The target is a GIY-YIG domain-containing protein from the Parcubacteria group: MAYLYILKTSKNTYYVGSTNDIEQRLSYHQSGKVKSTKDKLPVTLVFKEYYKTKAEAQLKEYKLKRWKSKRMLEGVIKQGPIVQNP

The starting binder is a nanobody: QVQLQESGGGLVQAGGSLRVSCAASGRTSGINIFAWFRQAPGKEREFLAAMLPGGRTLYGDSVRGRFTISRDYAKNSVDLQLDGLRPEDTAVYYCAADGVTYRRLGTGGMLYWGQGTQVTVSS

Predicted complex (target, then binder):
């Protein structure tokens, strides 16, 4: 059981991550223990999506991080979890 | 559209090995993430392995050390070597694919899925 998540930072940037425990991971971010977000607190959870395994969440995290696009991430957040249809 | 074709499934005795292969066809430019899953009757689909750009790999915990994902550039396929097979490895094995540049995300984080190949392990 795992989540892909996106945080919005106080600097209006986004952080993409994955975790087995969303509540614990959010607490870790807010307490300033994550290097990439500690100088941009507070953070707000703006997207989460459930995955059966951590590796599956990591695949999606990998893809989103390679987009390197605020606009595209905002699109994901606005639509919620994406279900692909052929 | 992208079509994925699995091959290499079959019947094998416990302790044996098989290699399953996945070939992609159609509009494949931009496809650079591949994964293998399996599903046994009455069970949820299980992640096995993935290959990311640059040759990076991820493995599911239940198959780490027994299964190996690799790219065969000569055949333009992504293979899963299945070693030390046990009766509980009996399942349909599915190939899945995605690309880092596609904005769309599929079920389970993968955009395209194959039809599957049956692997049956007898005792």
């Amino acid at each position: 059981m795992a989540y892909l998540y996106i945080l919005k930072t106080s600097k209006n940037t986004y952080y993409v991550g994955s975790t087995n425990d969303i509540e614990q991971r959010l607490s870790y971010h807010q307490s300033g223990k994550v290097k990439s977000t500690k100088d941009k607190l507070p953070v707000t959870l703006v997207f989460k999506e459930y995955y059966k395994t951590k590796a599956e969440a990591q695949l999606k995290e990998y893809k989103l991080k390679r987009w390197k696009s605020k606009r595209m991430l905002e699109g994901v957040i606005k639509q919620g979890p994406i279900v692909q249809n052929p | 559209q992208v079509q994925l074709q699995e091959s290499g499934g079959g019947l094998v005795q416990a302790g044996g090995s098989l290699r399953v292969s996945c070939a992609a066809s159609g509009r494949t430019s931009g496809i650079n993430i591949f994964a293998w899953f399996r599903q046994a009757p009455g069970k949820e689909r299980e992640f096995l392995a993935a290959m990311l750009p640059g040759g990076r790999t991820l493995y599911g915990d239940s198959v780490r050390g027994r299964f190996t994902i690799s790219r065969d550039y000569a055949k333009n396929s992504v293979d899963l070597q299945l070693d030390g097979l046990r009766p509980e490895d009996t399942a349909v094995y599915y190939c899945a694919a995605d690309g880092v540049t596609y904005r769309r995300l599929g079920t389970g984080g993968m955009l395209y899925w194959g039809q599957g190949t049956q692997v049956t392990v007898s005792s």

The site centers on a helical stretch of the target that presents L59, K60, Y62, K63, R66 and W67, with E49, Y51 and K52 alongside. The nanobody meets it with CDR2, CDR3 and part of its framework. Numbering runs sequentially along each chain, without an antibody scheme. Every structure and binding outcome here is computed, and nothing is measured. Each mutant is made from and compared with the parent sequence, the best design so far.

The R103V, G108P mutant is predicted to bind about as strongly as the parent sequence. In CDR3, V103 still touches target W67 and trades M72 for K63 and L64, while position 108 drifts out of contact. Gains and losses seem to cancel, and neither replacement is kept.

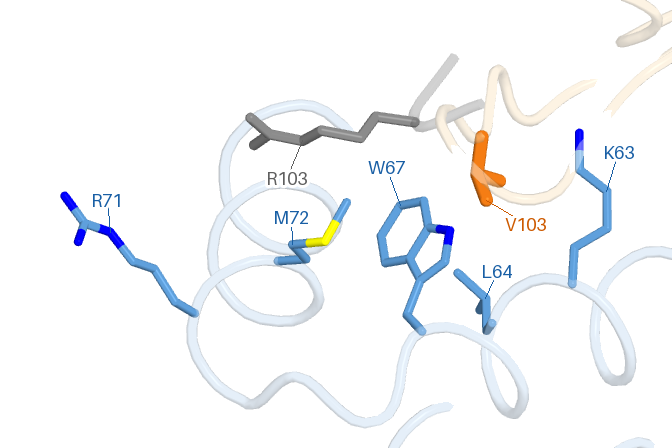
R103V near target K63, L64, W67 and M72, with the old side chain gray, the new one orange and target residues blue. Here and below, any dashes link polar atoms that lie close in one sampled model; the description keeps to bonds found in a majority of the models.

The predicted effect of I33R with Y102D is severely detrimental. Originally, I33 in CDR1 grazes target L59 and Y62, and Y102 in CDR3 makes a backbone hydrogen bond to K63. The mutant cannot be placed reliably, so either new charge could be responsible.

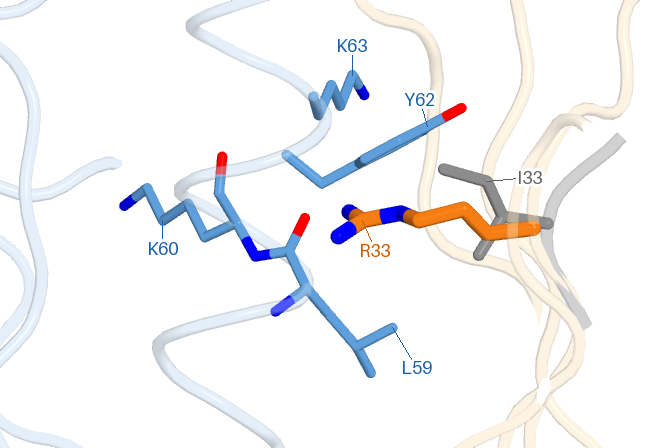
I33R, overlaid on the parent pose, near target L59, K60, Y62 and K63.

With L105F, predicted binding stays put. This CDR3 residue keeps target K60 and K63 and exchanges I82 for L64 and W67. The ring appears to fit without adding anything overall, so leucine stays.

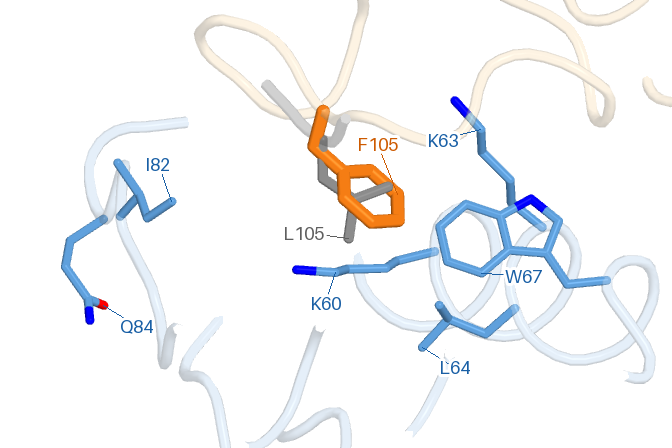
L105F among target K60, K63, L64, W67 and I82.

If the binder is given M110I, it is predicted to bind worse. M110 in CDR3 only brushes target L59, and the mutant's pose is uncertain. A side chain branched near the backbone may fit poorly, but the contacts do not settle this.

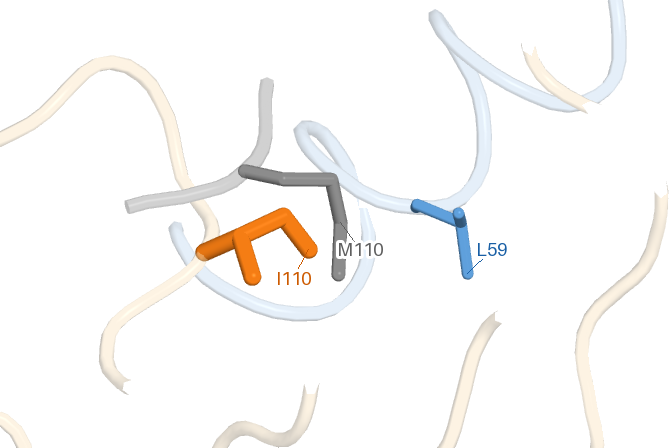
M110I beside target L59.

In the G99P, R103N mutant, modelled recognition of the target is intact. Proline has no amide hydrogen, and CDR3 position 99 loses its backbone bond to target K63, while N103 lies against W67 and M72 as arginine does. The pose shifts with no net benefit, and the parent sequence stands.

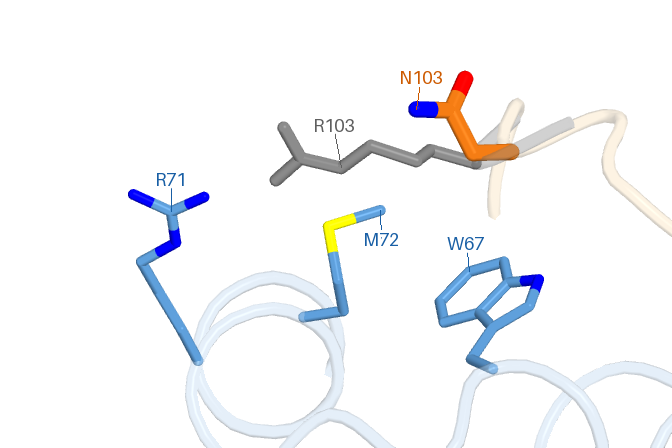
R103N near target W67, R71 and M72.

The I33Y, V100L mutant is predicted to bind less strongly. In the parent sequence, V100 of CDR3 rests on target Y62 and R66, and its backbone bonds to W67. Both replacements add bulk near Y62, so crowding is plausible, though no dependable pose confirms it.

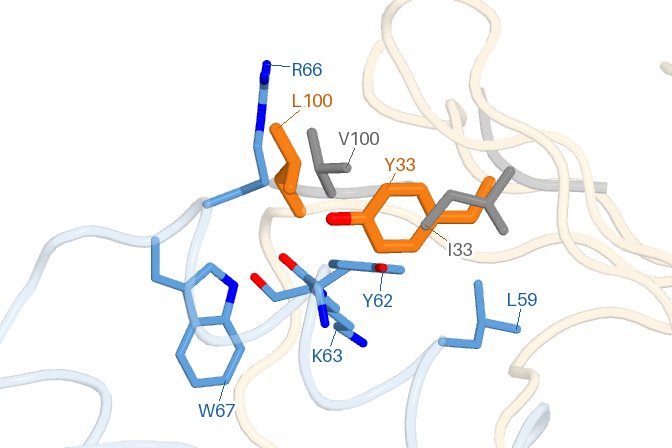
V100L and I33Y near target L59, Y62, K63, R66 and W67.

The effect of L58Q with R103E is predicted to be strongly detrimental. Binder L58 in CDR2 normally covers target L59, a greasy contact that glutamine would suit less well, while glutamate reverses the charge at 103. The pose is unresolved, and the two effects cannot be separated.

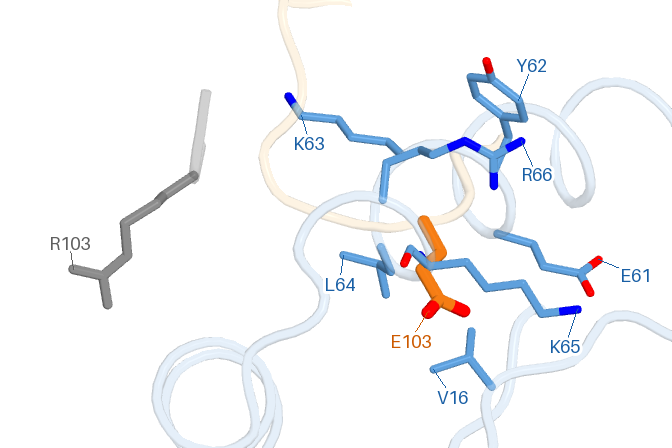
R103E, superposed on the parent pose, near target residues including K63, L64 and R66.

With G99L, predicted binding goes up. The backbone bond to target K63 persists, and binder I33 now settles against L59 and K63, although binder F37 and A50 lose contacts. Leucine adds no target contact itself, so it may help by shaping the loops. This mutant becomes the parent sequence.

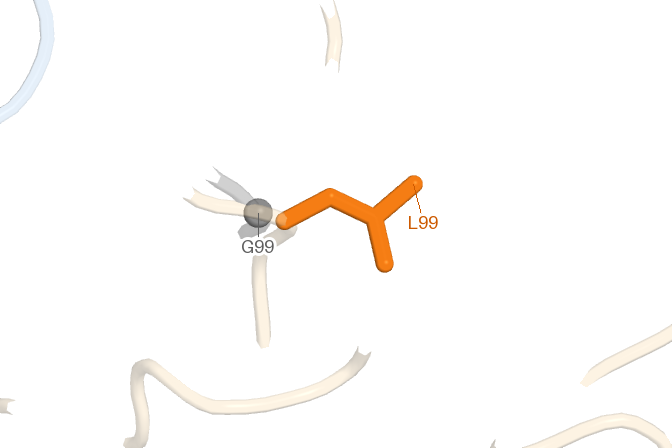
G99L, with no target residue close enough to draw.

Given V100D and R104M, the binder is expected to bind far worse. In CDR3, V100 leans on target R66, and R104 now just skims K63. Aspartate might seem a natural partner for R66, but it gives up a nonpolar surface. With no trustworthy pose, neither replacement can be singled out.

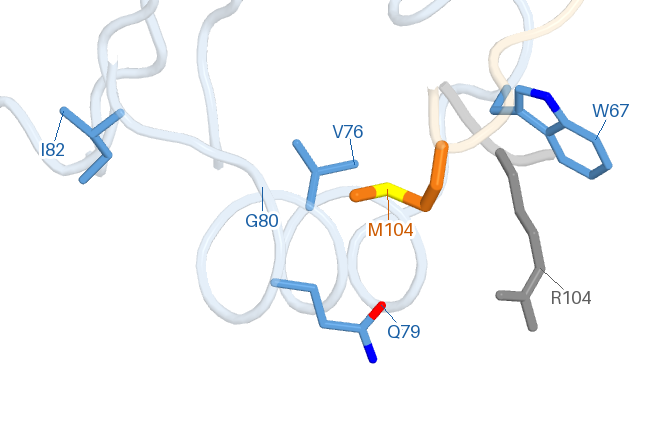
R104M near target W67, V76, Q79 and I82.

In the Y102S mutant, computed recognition is much better. The tyrosine has only marginal contact with target K63 and W67 in this parent sequence, whereas serine hydrogen-bonds to K63 through both backbone and side chain. Binder R104 also gains a backbone bond to K60. A small hydroxyl side chain seems to let the loop sit closer, and S102 is carried forward.

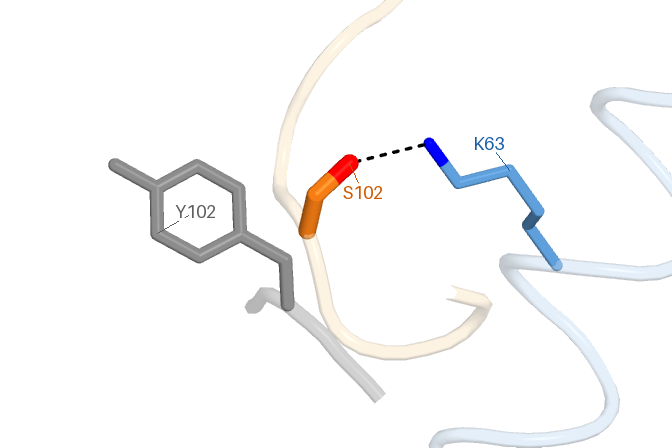
Y102S beside target K63.

The A50K mutant is expected to bind far less strongly. A50 in CDR2 sits at the edge of target L59, and the mutant has no reliable placement. A long, charged side chain presumably finds too little room beside that hydrophobic residue.

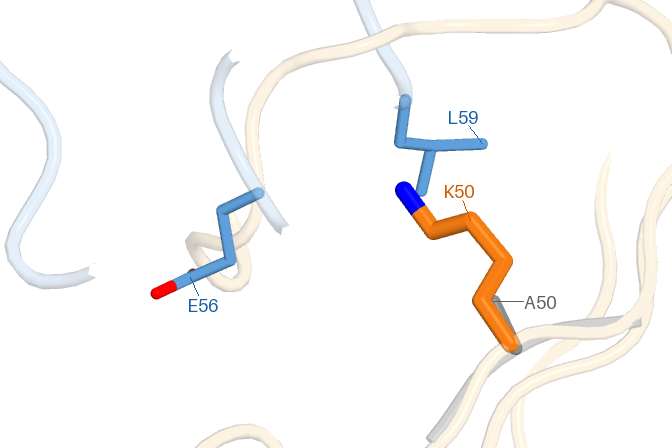
A50K, laid onto the parent pose, near target E56 and L59.

The predicted effect of L99M with M110F is favorable. Position 99 stays only loosely in touch with target K63, while F110 packs against L59, which methionine merely grazes. The ring is a tempting explanation, but neither replacement is tested alone. Both enter the parent sequence.

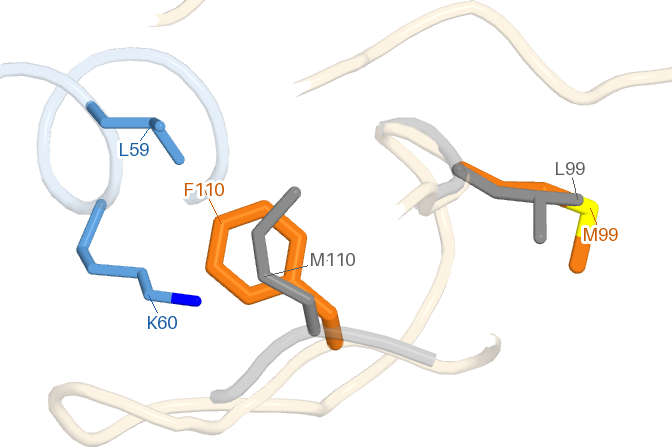
M110F and L99M with target L59 and K60.

With G106L, predicted binding drops sharply. The backbone of G106 in CDR3 bonds to target E49 and Y51. Leucine instead meets V76, Q79 and I82 in a shifted pose, which also costs the S102 side-chain bond to K63 and the R104 bond to K60. Glycine's small size probably permits a fit that the new packing cannot replace.

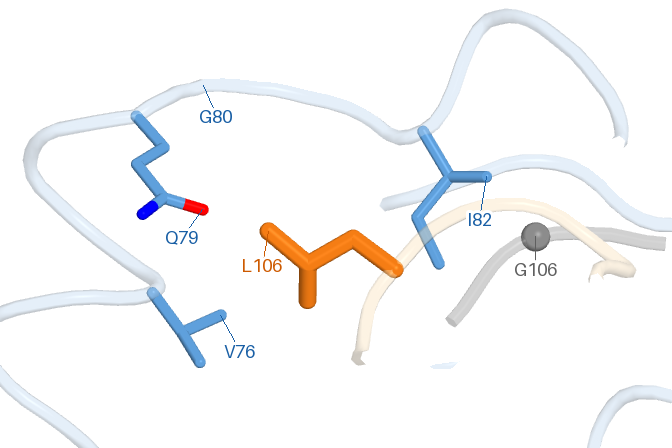
G106L near target V76, Q79 and I82, with the old binder laid onto the new pose.

If the binder receives L52R and P53M, it is predicted to bind much worse. In CDR2, L52 covers target L59 and Y62, and P53 rests on Y62. The mutant's pose is undetermined, but putting a charge on this hydrophobic patch or losing proline's rigidity could each do harm.

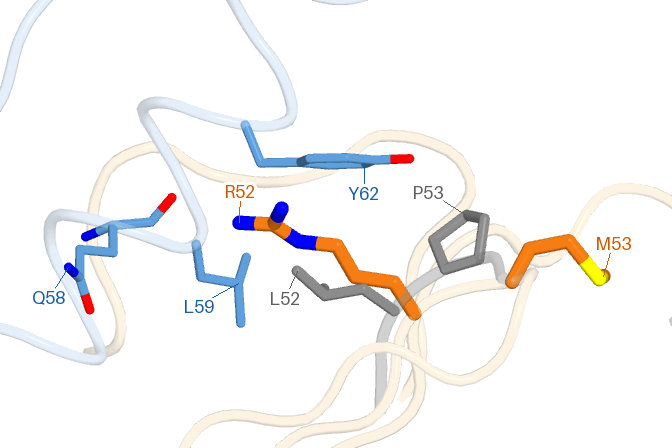
L52R and P53M, overlaid on the parent pose, near target Q58, L59 and Y62.

In the S102D mutant, predicted recognition is poorer. Aspartate keeps the backbone bond to target K63 but loses the side-chain bond, and no salt bridge takes its place. The binder's I33 also leaves L59, and its R104 lets go of K60. Geometry seems to matter more here than opposite charge, so serine stays.

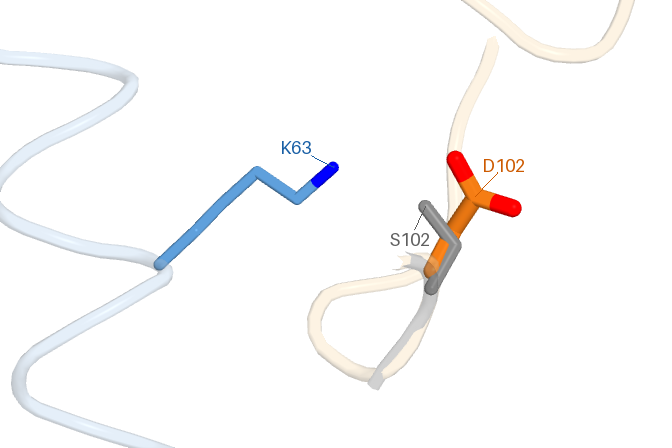
S102D beside target K63.

The T107N mutant is expected to bind about as strongly as the parent sequence. T107 in CDR3 hardly reaches target Y51 and E56, whereas asparagine lies against Y51 and bonds to the backbone of Y50 and K52. The cost of shedding water may offset these contacts, and the replacement is not kept.

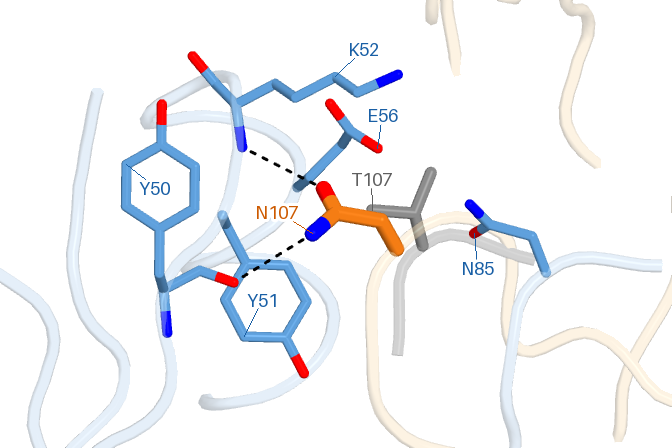
T107N near target Y50, Y51, K52 and E56.

The best design overall carries G99M, Y102S and M110F. It has a confidently modelled interface and is predicted to bind far better than the start: QVQLQESGGGLVQAGGSLRVSCAASGRTSGINIFAWFRQAPGKEREFLAAMLPGGRTLYGDSVRGRFTISRDYAKNSVDLQLDGLRPEDTAVYYCAADMVTSRRLGTGGFLYWGQGTQVTVSS

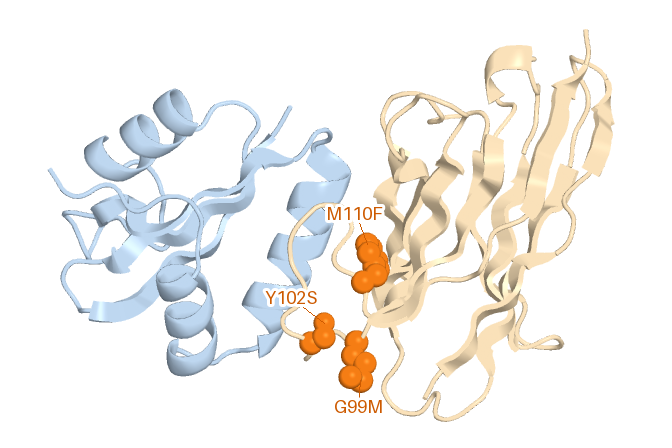
The final complex, with the target pale blue, the binder pale orange and the side chains that differ from the start as orange spheres.

The predictions favor a binder that covers target L59 and Y62 with nonpolar side chains, here I33, L52, P53, L58 and F110, with a small alanine at 50. They also favor a CDR3 that bonds closely to target K60 and K63. Serine suits 102 better than tyrosine or aspartate, D98 supplies a salt bridge to K63, and the R104 backbone reaches both lysines. Glycine at 106 preserves backbone bonds to target E49 and Y51, and leucine or methionine suits 99. At the edges, binder V100 and R103 meet target R66 and W67, while framework E44 pairs with target K52 and framework F47 covers A55 and E56.

Binder positions 103, 105 and 107 appear to tolerate some change without gain. The models argue against lysine at 50, leucine at 106, isoleucine at 110 and, less certainly, new charges around the hydrophobic patch. An acidic residue placed near the target's basic side chains is not enough by itself to improve predicted binding.